Fitting a minibinder to a lipocalin-like protein

The surface covered by the binder combines a helix near the target's C-terminus with neighboring loops and strand edges, and it mixes nonpolar patches with acidic side chains. The target is a lipocalin-like domain-containing protein from Flavobacteriaceae, and the binder is a 67-residue miniprotein. All structures and outcomes here come from a structural model, so they are plausible predictions that no experiment has verified.

Target sequence: MKFKKSLQMAVCLIVIFQSVSCNSQSTNSSNIQGNWFPEYLGDINEAYTEFYIDDTSVYYFNPTSETISTNEYYITNSKLYFGKDNGDSAKLMGTVSIKNDTLTIVNEAGNSSFLKQNELPSLEDLINDDTSLDIFFEGYINREAVWNENKYKP

Starting binder: MAREFSEEYPALVRAIYRYLRDQGYTGDVSLRVFNPDNGRTVYYFSGDVRIDDELIELLRELREVLR

Computed backbone of the complex, before any changes:
């Protein structure tokens, strides 16, 4: 098991932040909800992923296991925590911000940026049983393929 | 610009992901298929993936549907 890449795996799940302490813009659970995919930043080691955020949880699709991982979350002072908002068991994932429909998470591993995933079928559709796994995964793979060609730019 | 993808493309990629799961790779591997400036198709895995004969055969099948 390669734990040096486990820090990168945690980053691939969710990680970047920008503080907005000087502005009226705040980051809270209503601001970050939606379907997200990584902005391609030119690093060959980056991996495509999709995650969905609702008002209580982050849902991550794992293409090798074909499963959905779920983490409860909360945001306090623009810091994203996985866990319940009541104790020391919560894990800090980073400082989160949204600007121009870009979600940014910053932690000690670095900065991660995510864009809204607006194509259907979405991970949200899968979670709500509005699509099947087979139909969703076909779409996921096609979106991954476009992202991999380094030409998926807004 | 994205390449036009055949109906077989998702099934082959899914088969590659399933093969990687069977080899013990979960949650930290993504298949990258891209066409750099010189028109070649390049395959890259984002994790520590051992390339064996079965994986090579799956990648050859994938290349055939990308043509």
């Amino acid at each position: 098991m390669k734990f040096k890449k486990s820090l990168q795996m945690a980053v691939c799940l969710i990680v970047i932040f920008q503080s907005v302490s000087c502005n009226s813009q705040s980051t809270n659970s209503s601001n970050i909800q939606g379907n997200w995919f990584p902005e391609y930043l030119g690093d060959i080691n980056e991996a495509y992923t999709e995650f969905y955020i609702d008002d209580t949880s982050v849902y991550y699709f794992n293409p090798t296991s074909e499963t959905i991982s779920t983490n409860e979350y909360y945001i306090t002072n623009s810091k994203l925590y996985f866990g319940k908002d009541n104790g020391d068991s919560a894990k800090l994932m980073g400082t989160v911000s949204i600007k121009n429909d870009t979600l940014t998470i910053v932690n000690e591993a670095g900065n991660s940026s995510f864009l809204k995933q607006n194509e259907l079928p979405s991970l949200e559709d899968l979670i709500n049983d509005d699509t099947s796994l087979d139909i969703f995964f076909e779409g996921y793979i096609n979106r991954e393929a476009v992202w991999n060609e380094n030409k998926y730019k807004p | 610009m994205a390449r036009e993808f055949s109906e077989e493309y998702p099934a082959l990629v899914r088969a590659i992901y399933r093969y990687l799961r069977d080899q013990g790779y979960t949650g930290d591997v993504s298949l990258r298929v891209f066409n750099p400036d010189n028109g070649r198709t390049v395959y890259y895995f984002s994790g520590d993936v051992r390339i064996d004969d079965e994986l090579i055969e799956l990648l050859r099948e994938l290349r055939e549907v990308l043509r």

At the start, the binder's first helix lies against target Phe137 and Ile141, while its Arg14 and Arg18 form salt bridges with target Glu66. Its first strand runs past target Asn148, and its second reaches the target loop containing Ile44 and Asn45. Each round mutates the running best, initially this design, and is compared with it. All mutations are in the binder.

Round 1 changes methionine 1 to histidine, arginine 21 to lysine and tyrosine 44 to glutamate. The calculation strongly disfavors the variant and cannot place it reliably. Met1 has no lasting contact, but Arg21 rests on target Thr64, and Tyr44 lies against target Ile44 and hydrogen-bonds to Asn45. A new carboxylate near target Glu46 may be unwelcome, although the three effects cannot be separated.

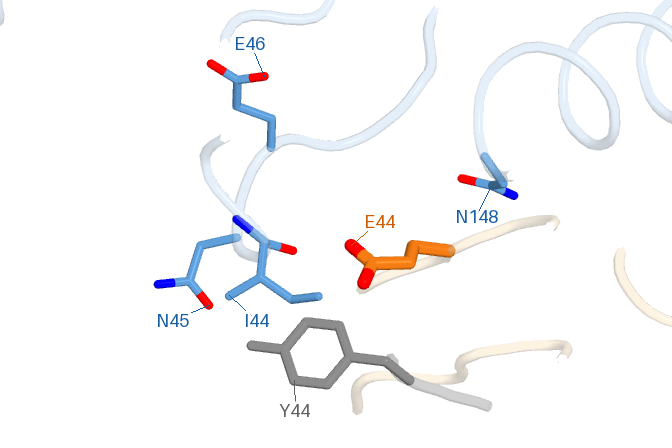
Tyrosine 44 to glutamate near target Ile44, Asn45 and Glu46, with the old side chain gray, the new one orange and target residues blue. Here and below, any dashes link polar atoms that lie close in one sampled model; a bond that most other predictions lack is treated as absent in the text.

Round 2 changes aspartate 37 to glutamate, tyrosine 44 to glycine and glycine 47 to arginine. The prediction is essentially level, and the starting design stays. Glu37 only grazes target Tyr152, while Gly44 and Arg47 make no lasting contact. The binder shifts, and its Arg32 stops packing against target Asn148. In this combination, at least, the tyrosine is dispensable.

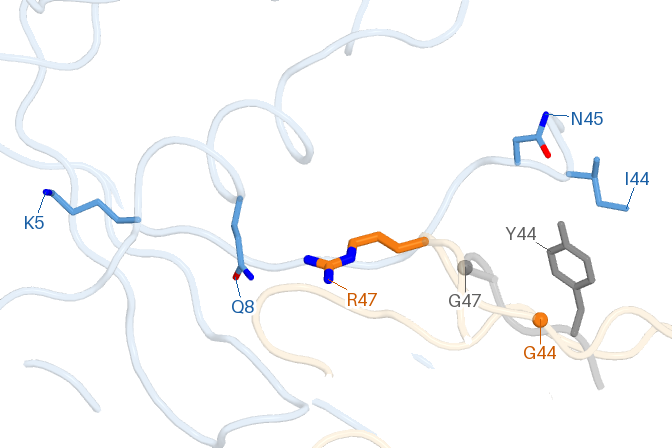
Tyrosine 44 to glycine and glycine 47 to arginine, with target Lys5, Gln8, Ile44 and Asn45.

Round 3 changes tyrosine 17 to tryptophan, glycine 27 to histidine and valine 33 to tyrosine. This variant comes out far behind in the prediction, with no dependable binding position. Tyr17, in the first helix, lies against target Pro63 and Thr64 and hydrogen-bonds to Glu144. Tryptophan is bulkier and lacks the hydroxyl. Gly27 and Val33 only skim the target, so larger residues there could also crowd the interface.

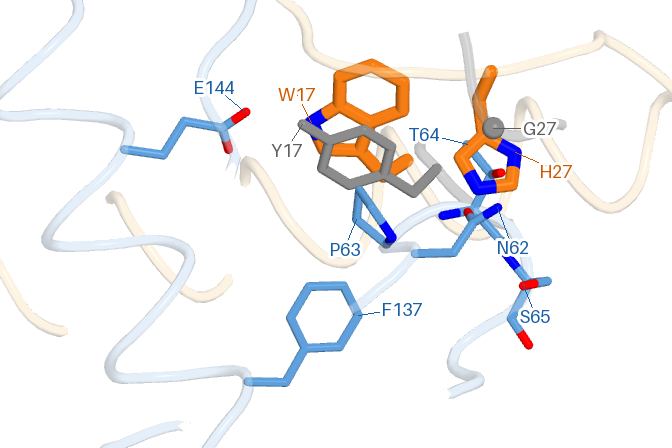
Tyrosine 17 to tryptophan and glycine 27 to histidine, with target Asn62, Pro63, Thr64 and Glu144.

Round 4 changes asparagine 35 to arginine and proline 36 to tyrosine. The pair is predicted to impair binding severely, and the model finds no convincing complex. Neither original residue touches the target steadily, so lost contacts offer no explanation. Removing proline's backbone constraint may disturb the first strand.

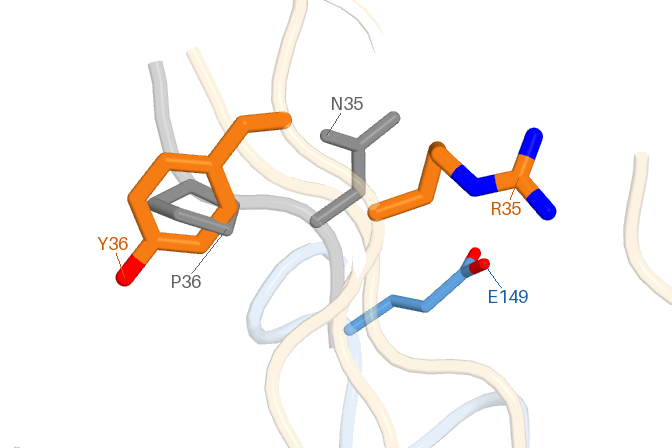
Asparagine 35 to arginine and proline 36 to tyrosine, with target Glu149.

Round 5 changes aspartate 28 to proline, asparagine 35 to glycine and tyrosine 43 to phenylalanine. The modelled interaction gets stronger, and all three mutations enter the running best. Where Asp28 only brushed target Met9, Pro28 packs against it, and binder Arg32 gains a contact with target Trp147. Positions 35 and 43 remain off the interface. Proline's nonpolar ring suits a methionine neighbor and may stiffen the loop, but its share of the gain is unknown.

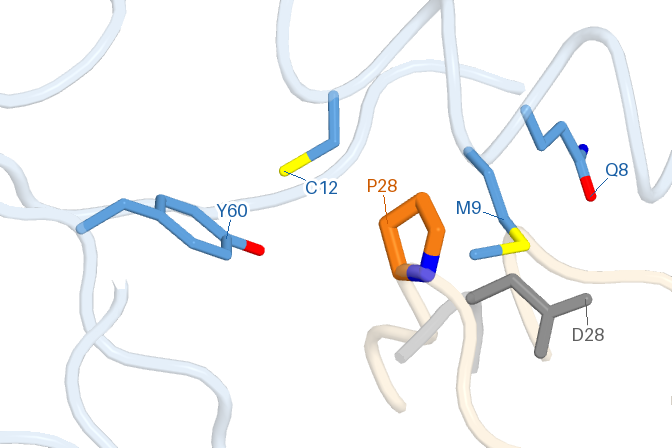
Aspartate 28 to proline, with target Gln8, Met9, Cys12 and Tyr60.

Round 6 changes arginine 18 to aspartate and serine 30 to aspartate. The variant falls far behind in the prediction and has no reliable placement. Arg18 pairs with target Glu66, while Ser30 touches target Ala47 and hydrogen-bonds to Glu144 and the Tyr48 backbone. Each mutation puts a negative charge where a donor faced a glutamate, so repulsion is a likely cause.

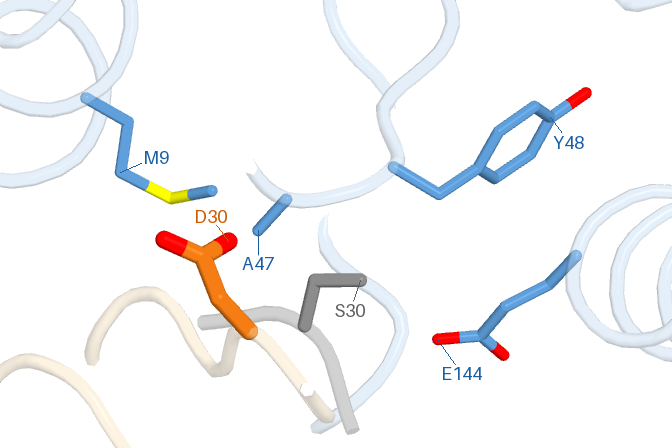
Serine 30 to aspartate, with target Ala47, Tyr48 and Glu144.

Round 7 changes phenylalanine 5 to tryptophan and leucine 31 to glutamate. The calculation disfavors this pair heavily, leaving the binder's position uncertain. Phe5 sits on target Ala145, where a larger ring may fit poorly. Leu31 bonds to target Asn148 through its backbone, which glutamate could also do, but a charged side chain might unsettle the strand.

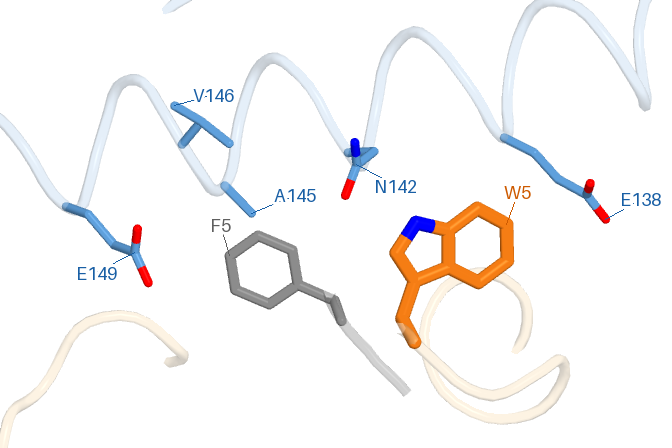
Phenylalanine 5 to tryptophan, with target Asn142, Ala145, Val146 and Glu149.

Round 8 changes arginine 3 to phenylalanine, proline 10 to isoleucine and serine 30 to aspartate. The modelled interaction becomes much weaker, with no trustworthy arrangement. Phenylalanine cannot keep Arg3's salt bridge to target Glu149, and isoleucine replaces a proline that rests on target Glu138. Aspartate 30 again accompanies a large loss, consistent with repulsion from target Glu144, though it is never tested alone.

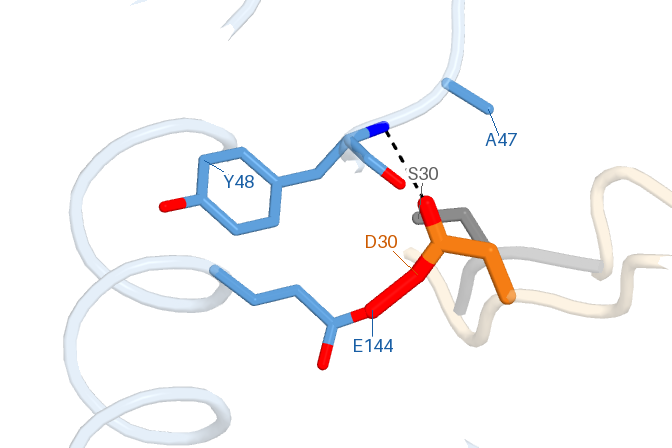
Serine 30 to aspartate beside target Ala47, Tyr48 and Glu144.

Round 9 changes phenylalanine 5 to leucine, tyrosine 17 to arginine and leucine 31 to phenylalanine. These mutations are predicted to impair binding. The binder docks differently, and none of the new residues holds a steady contact. Gone are Phe5's packing on target Ala145, Leu31's bond to target Asn148, and Tyr17's contacts with target Pro63, Thr64, Phe137 and Glu144. With round 3, this suggests that position 17 suits tyrosine's particular combination of ring and hydroxyl.

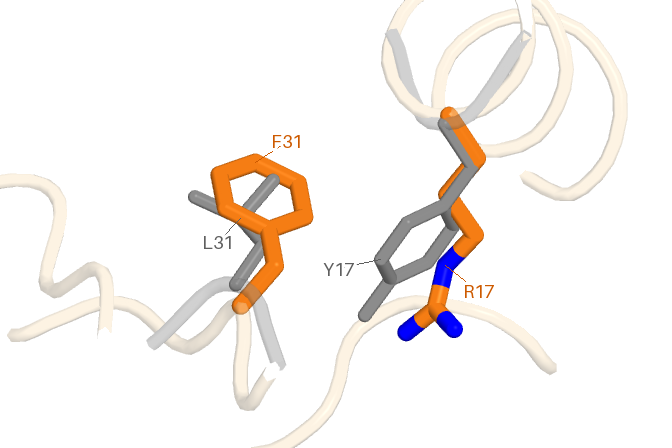
Tyrosine 17 to arginine and leucine 31 to phenylalanine, with no target residue near enough to be drawn.

Round 10 changes proline 10 to alanine, arginine 14 to aspartate and arginine 32 to glutamate. The result is strongly disfavored by the calculation, which settles on no clear complex. Alanine offers target Glu138 less surface than proline. Arg14 bridges target Glu66 and Asp134 and lies against Phe137, while Arg32 hydrogen-bonds to target Asn148 and the backbone of Ile44 and Glu46. Reversing both charges removes these donors and probably adds repulsion.

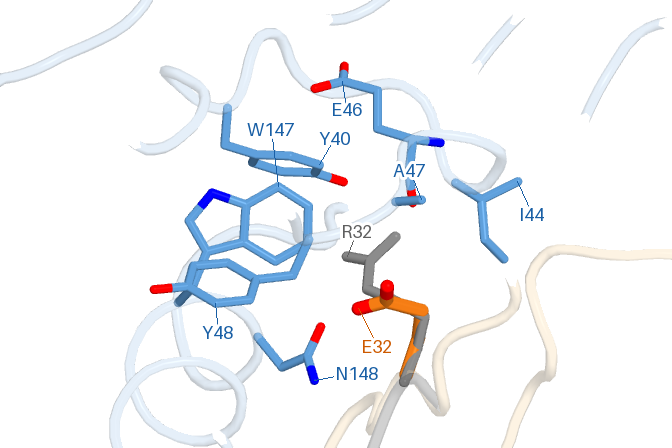
Arginine 32 to glutamate, with target Ile44, Glu46, Trp147 and Asn148.

Round 11 changes arginine 14 to asparagine, tyrosine 44 to isoleucine and aspartate 48 to tyrosine. A large loss of binding is predicted, and no placement is convincing. Asp48 only grazes target Lys5 and Gln8, and Tyr44's contacts with target Ile44 and Asn45 were expendable in round 2. Suspicion therefore falls on position 14, where short, neutral asparagine cannot reproduce either salt bridge.

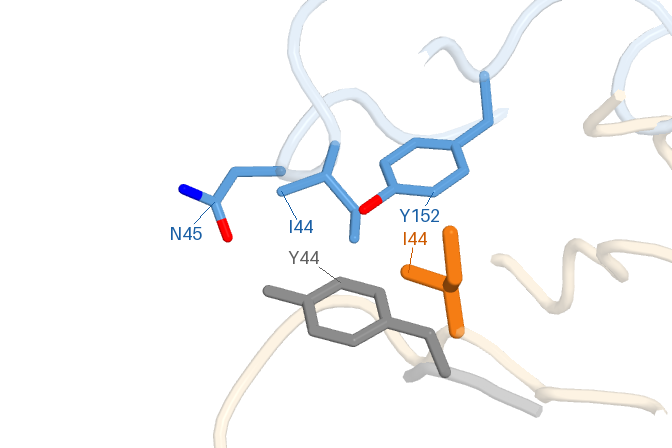
Tyrosine 44 to isoleucine, with the target's Ile44, Asn45 and Tyr152.

Round 12 changes valine 13 to isoleucine and tyrosine 44 to alanine. The pair comes out well behind in the prediction, by a large margin. Ile13 still packs against target Ile141, while Ala44 barely reaches target Ile44 and loses the bond to Asn45. Because glycine was tolerated at position 44, these contacts do not explain the drop. The extra carbon at position 13 may strain a close fit.

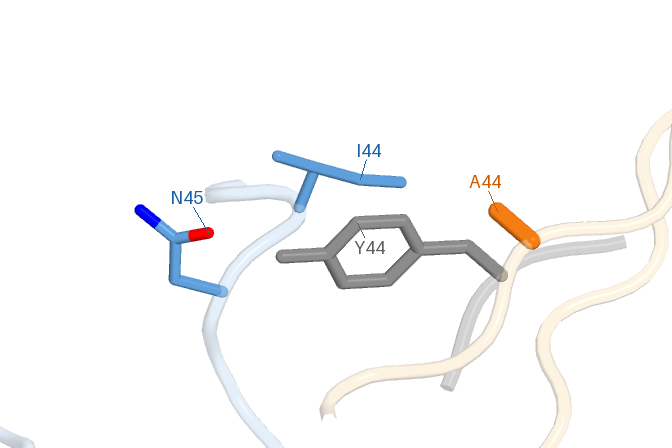
Tyrosine 44 to alanine, with target Ile44 and Asn45.

Round 13 changes leucine 31 to glutamate, serine 46 to aspartate and aspartate 48 to phenylalanine. The modelled interaction weakens sharply. Glu31 actually gains contacts, hydrogen-bonding to target Asn148 and making backbone bonds with Lys151 and Tyr152. However, Asp46 loses serine's contacts with target Gln8 and Ala47, and Phe48 finds no partner. The binder shifts, breaking Arg18's salt bridge to target Glu66 and Ser30's bonds to target Tyr48 and Glu144. The local gains apparently cannot pay for losses elsewhere.

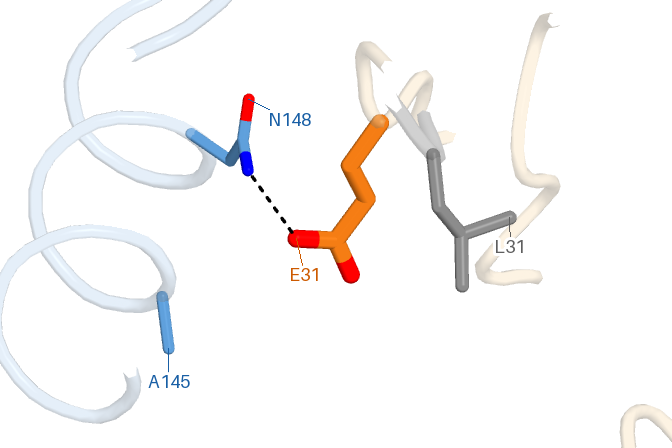
Leucine 31 to glutamate, with target Ala145 and Asn148.

Round 14 changes leucine 20 to serine and phenylalanine 34 to leucine. The calculation disfavors them by a wide margin. Position 20 grazes target Thr64 as before, but Leu34 loses the ring's packing against target Tyr152. Binder Pro28 gains target Val11, while Ser30, Arg32 and Ser46 each lose a contact. Shrinking two hydrophobic residues may loosen the binder's own structure as well as the interface.

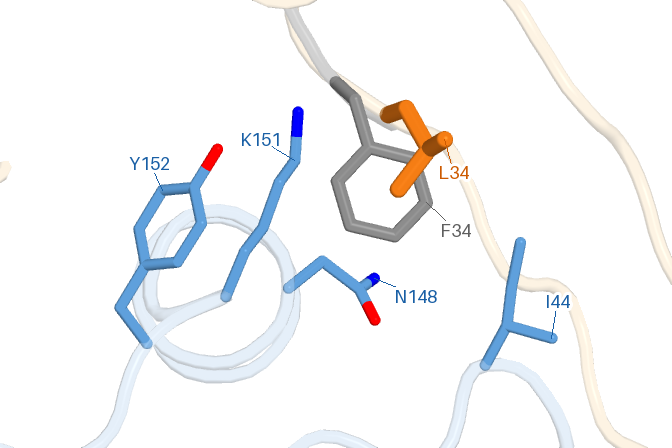
Phenylalanine 34 to leucine, with target Ile44, Asn148, Lys151 and Tyr152.

Round 15 changes glycine 27 to aspartate and tyrosine 44 to tryptophan. The pair is favored by the calculation and is carried into the running best. Gly27 only skimmed target Thr64, whereas Asp27 forms a backbone hydrogen bond with it. Trp44 packs against target Asn45, giving up tyrosine's hydrogen bond and its contact with target Ile44. Binder Pro28 now rests on target Asn62, and Arg14 adds packing against target Asp134. A better seated loop could account for the gain, though tryptophan may contribute.

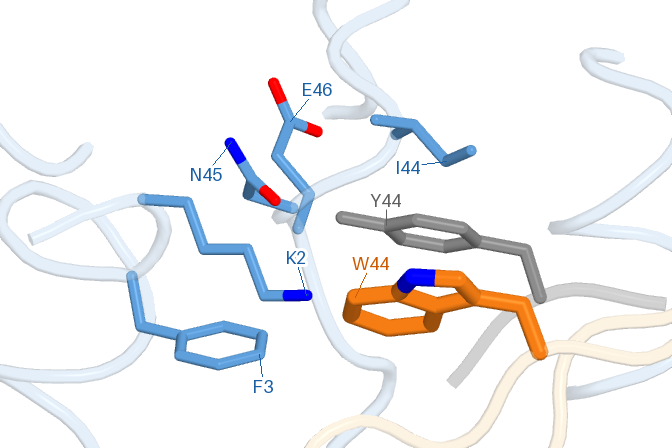
Tyrosine 44 to tryptophan, with target Ile44, Asn45 and Glu46.

Round 16 changes phenylalanine 34 to tyrosine, proline 36 to tyrosine and aspartate 48 to arginine. The variant lands far behind in the prediction, without a dependable complex. Only Phe34 has a steady contact here, with target Ile44, and a hydroxyl may suit that nonpolar neighbor poorly. Tyrosine 36 also featured in round 4, which makes it another suspect.

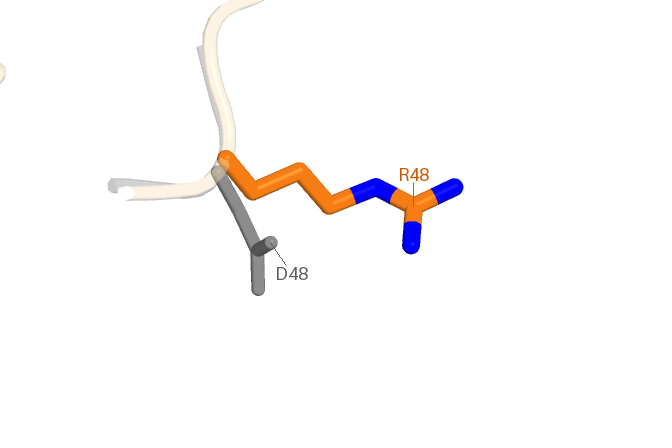
Aspartate 48 to arginine, with no target residue within drawing range.

Round 17 changes arginine 32 to asparagine, tryptophan 44 to glycine and glycine 47 to arginine. The mutations are predicted to improve binding, and the variant becomes the running best. Asn32 keeps the hydrogen bonds to the backbone of target Ile44 and Glu46 and adds one to Lys151, giving up arginine's contacts with target Tyr40, Asp43, Trp147 and Asn148. Gly44 and Arg47 have no steady partner.

The binder shifts, bringing Phe5 onto target Val146 and Val33 onto target Asn148 and Tyr152. Ser30 loses target Ala47 and Glu144, and Arg14 loses its added packing. Smaller side chains may let the strand settle closer. Gly44 and Arg47 were part of the neutral round 2, which hints at a role for Asn32, but the backgrounds differ.

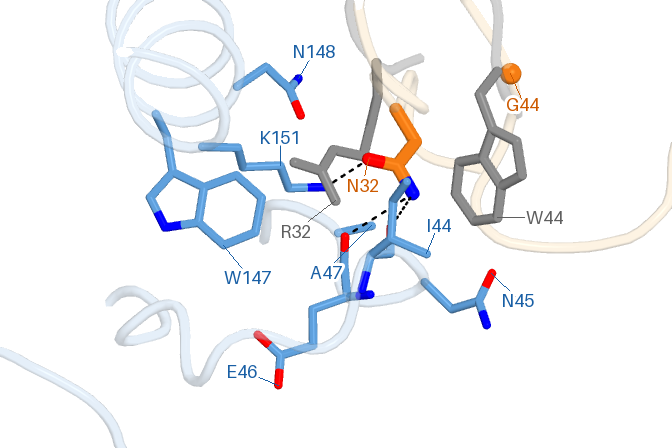
Arginine 32 to asparagine and tryptophan 44 to glycine, with target Ile44, Asn45, Glu46 and Lys151.

This design is the best overall, far ahead of the start in the prediction and with a confidently modelled interface. It carries Asp27, Pro28, Asn32, Gly35, Phe43, Gly44 and Arg47.

Final binder: MAREFSEEYPALVRAIYRYLRDQGYTDPVSLNVFGPDNGRTVFGFSRDVRIDDELIELLRELREVLR

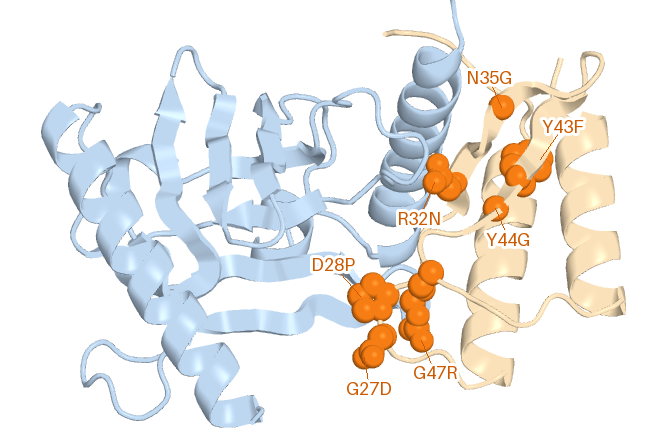
The final complex, with the target pale blue, the binder pale orange and side chains that differ from the start as orange spheres.

Against this target, the predictions favor positive charge facing the acidic residues: binder Arg14 with target Glu66 and Asp134, Arg18 with Glu66, and Arg3 with Glu149. They favor closely fitted nonpolar side chains along the target helix, with binder Phe5 on Ala145 and Val146, and Tyr9 and Val13 on Ile141. Binder Tyr17 supplies both a ring for target Pro63, Thr64 and Phe137 and a hydroxyl for Glu144.

Elsewhere, the modelled interface relies heavily on backbone hydrogen bonds. Binder residues 25 to 27 bond to target Asn62 and Thr64, and Leu31, Val33 and Gly35 bond to target Asn148 or Tyr152. The favored strand has a compact, neutral donor at position 32, Phe34 against target Ile44, and Pro36 against target Tyr152. Binder position 44 needs no side chain.

The calculations argue against acids at binder positions 14, 18, 30, 31 and 32, extra bulk at 5, 13 and 17, and replacing Leu20, Phe34 or Pro36. Since every round combines mutations, these cautions about individual positions remain inferences.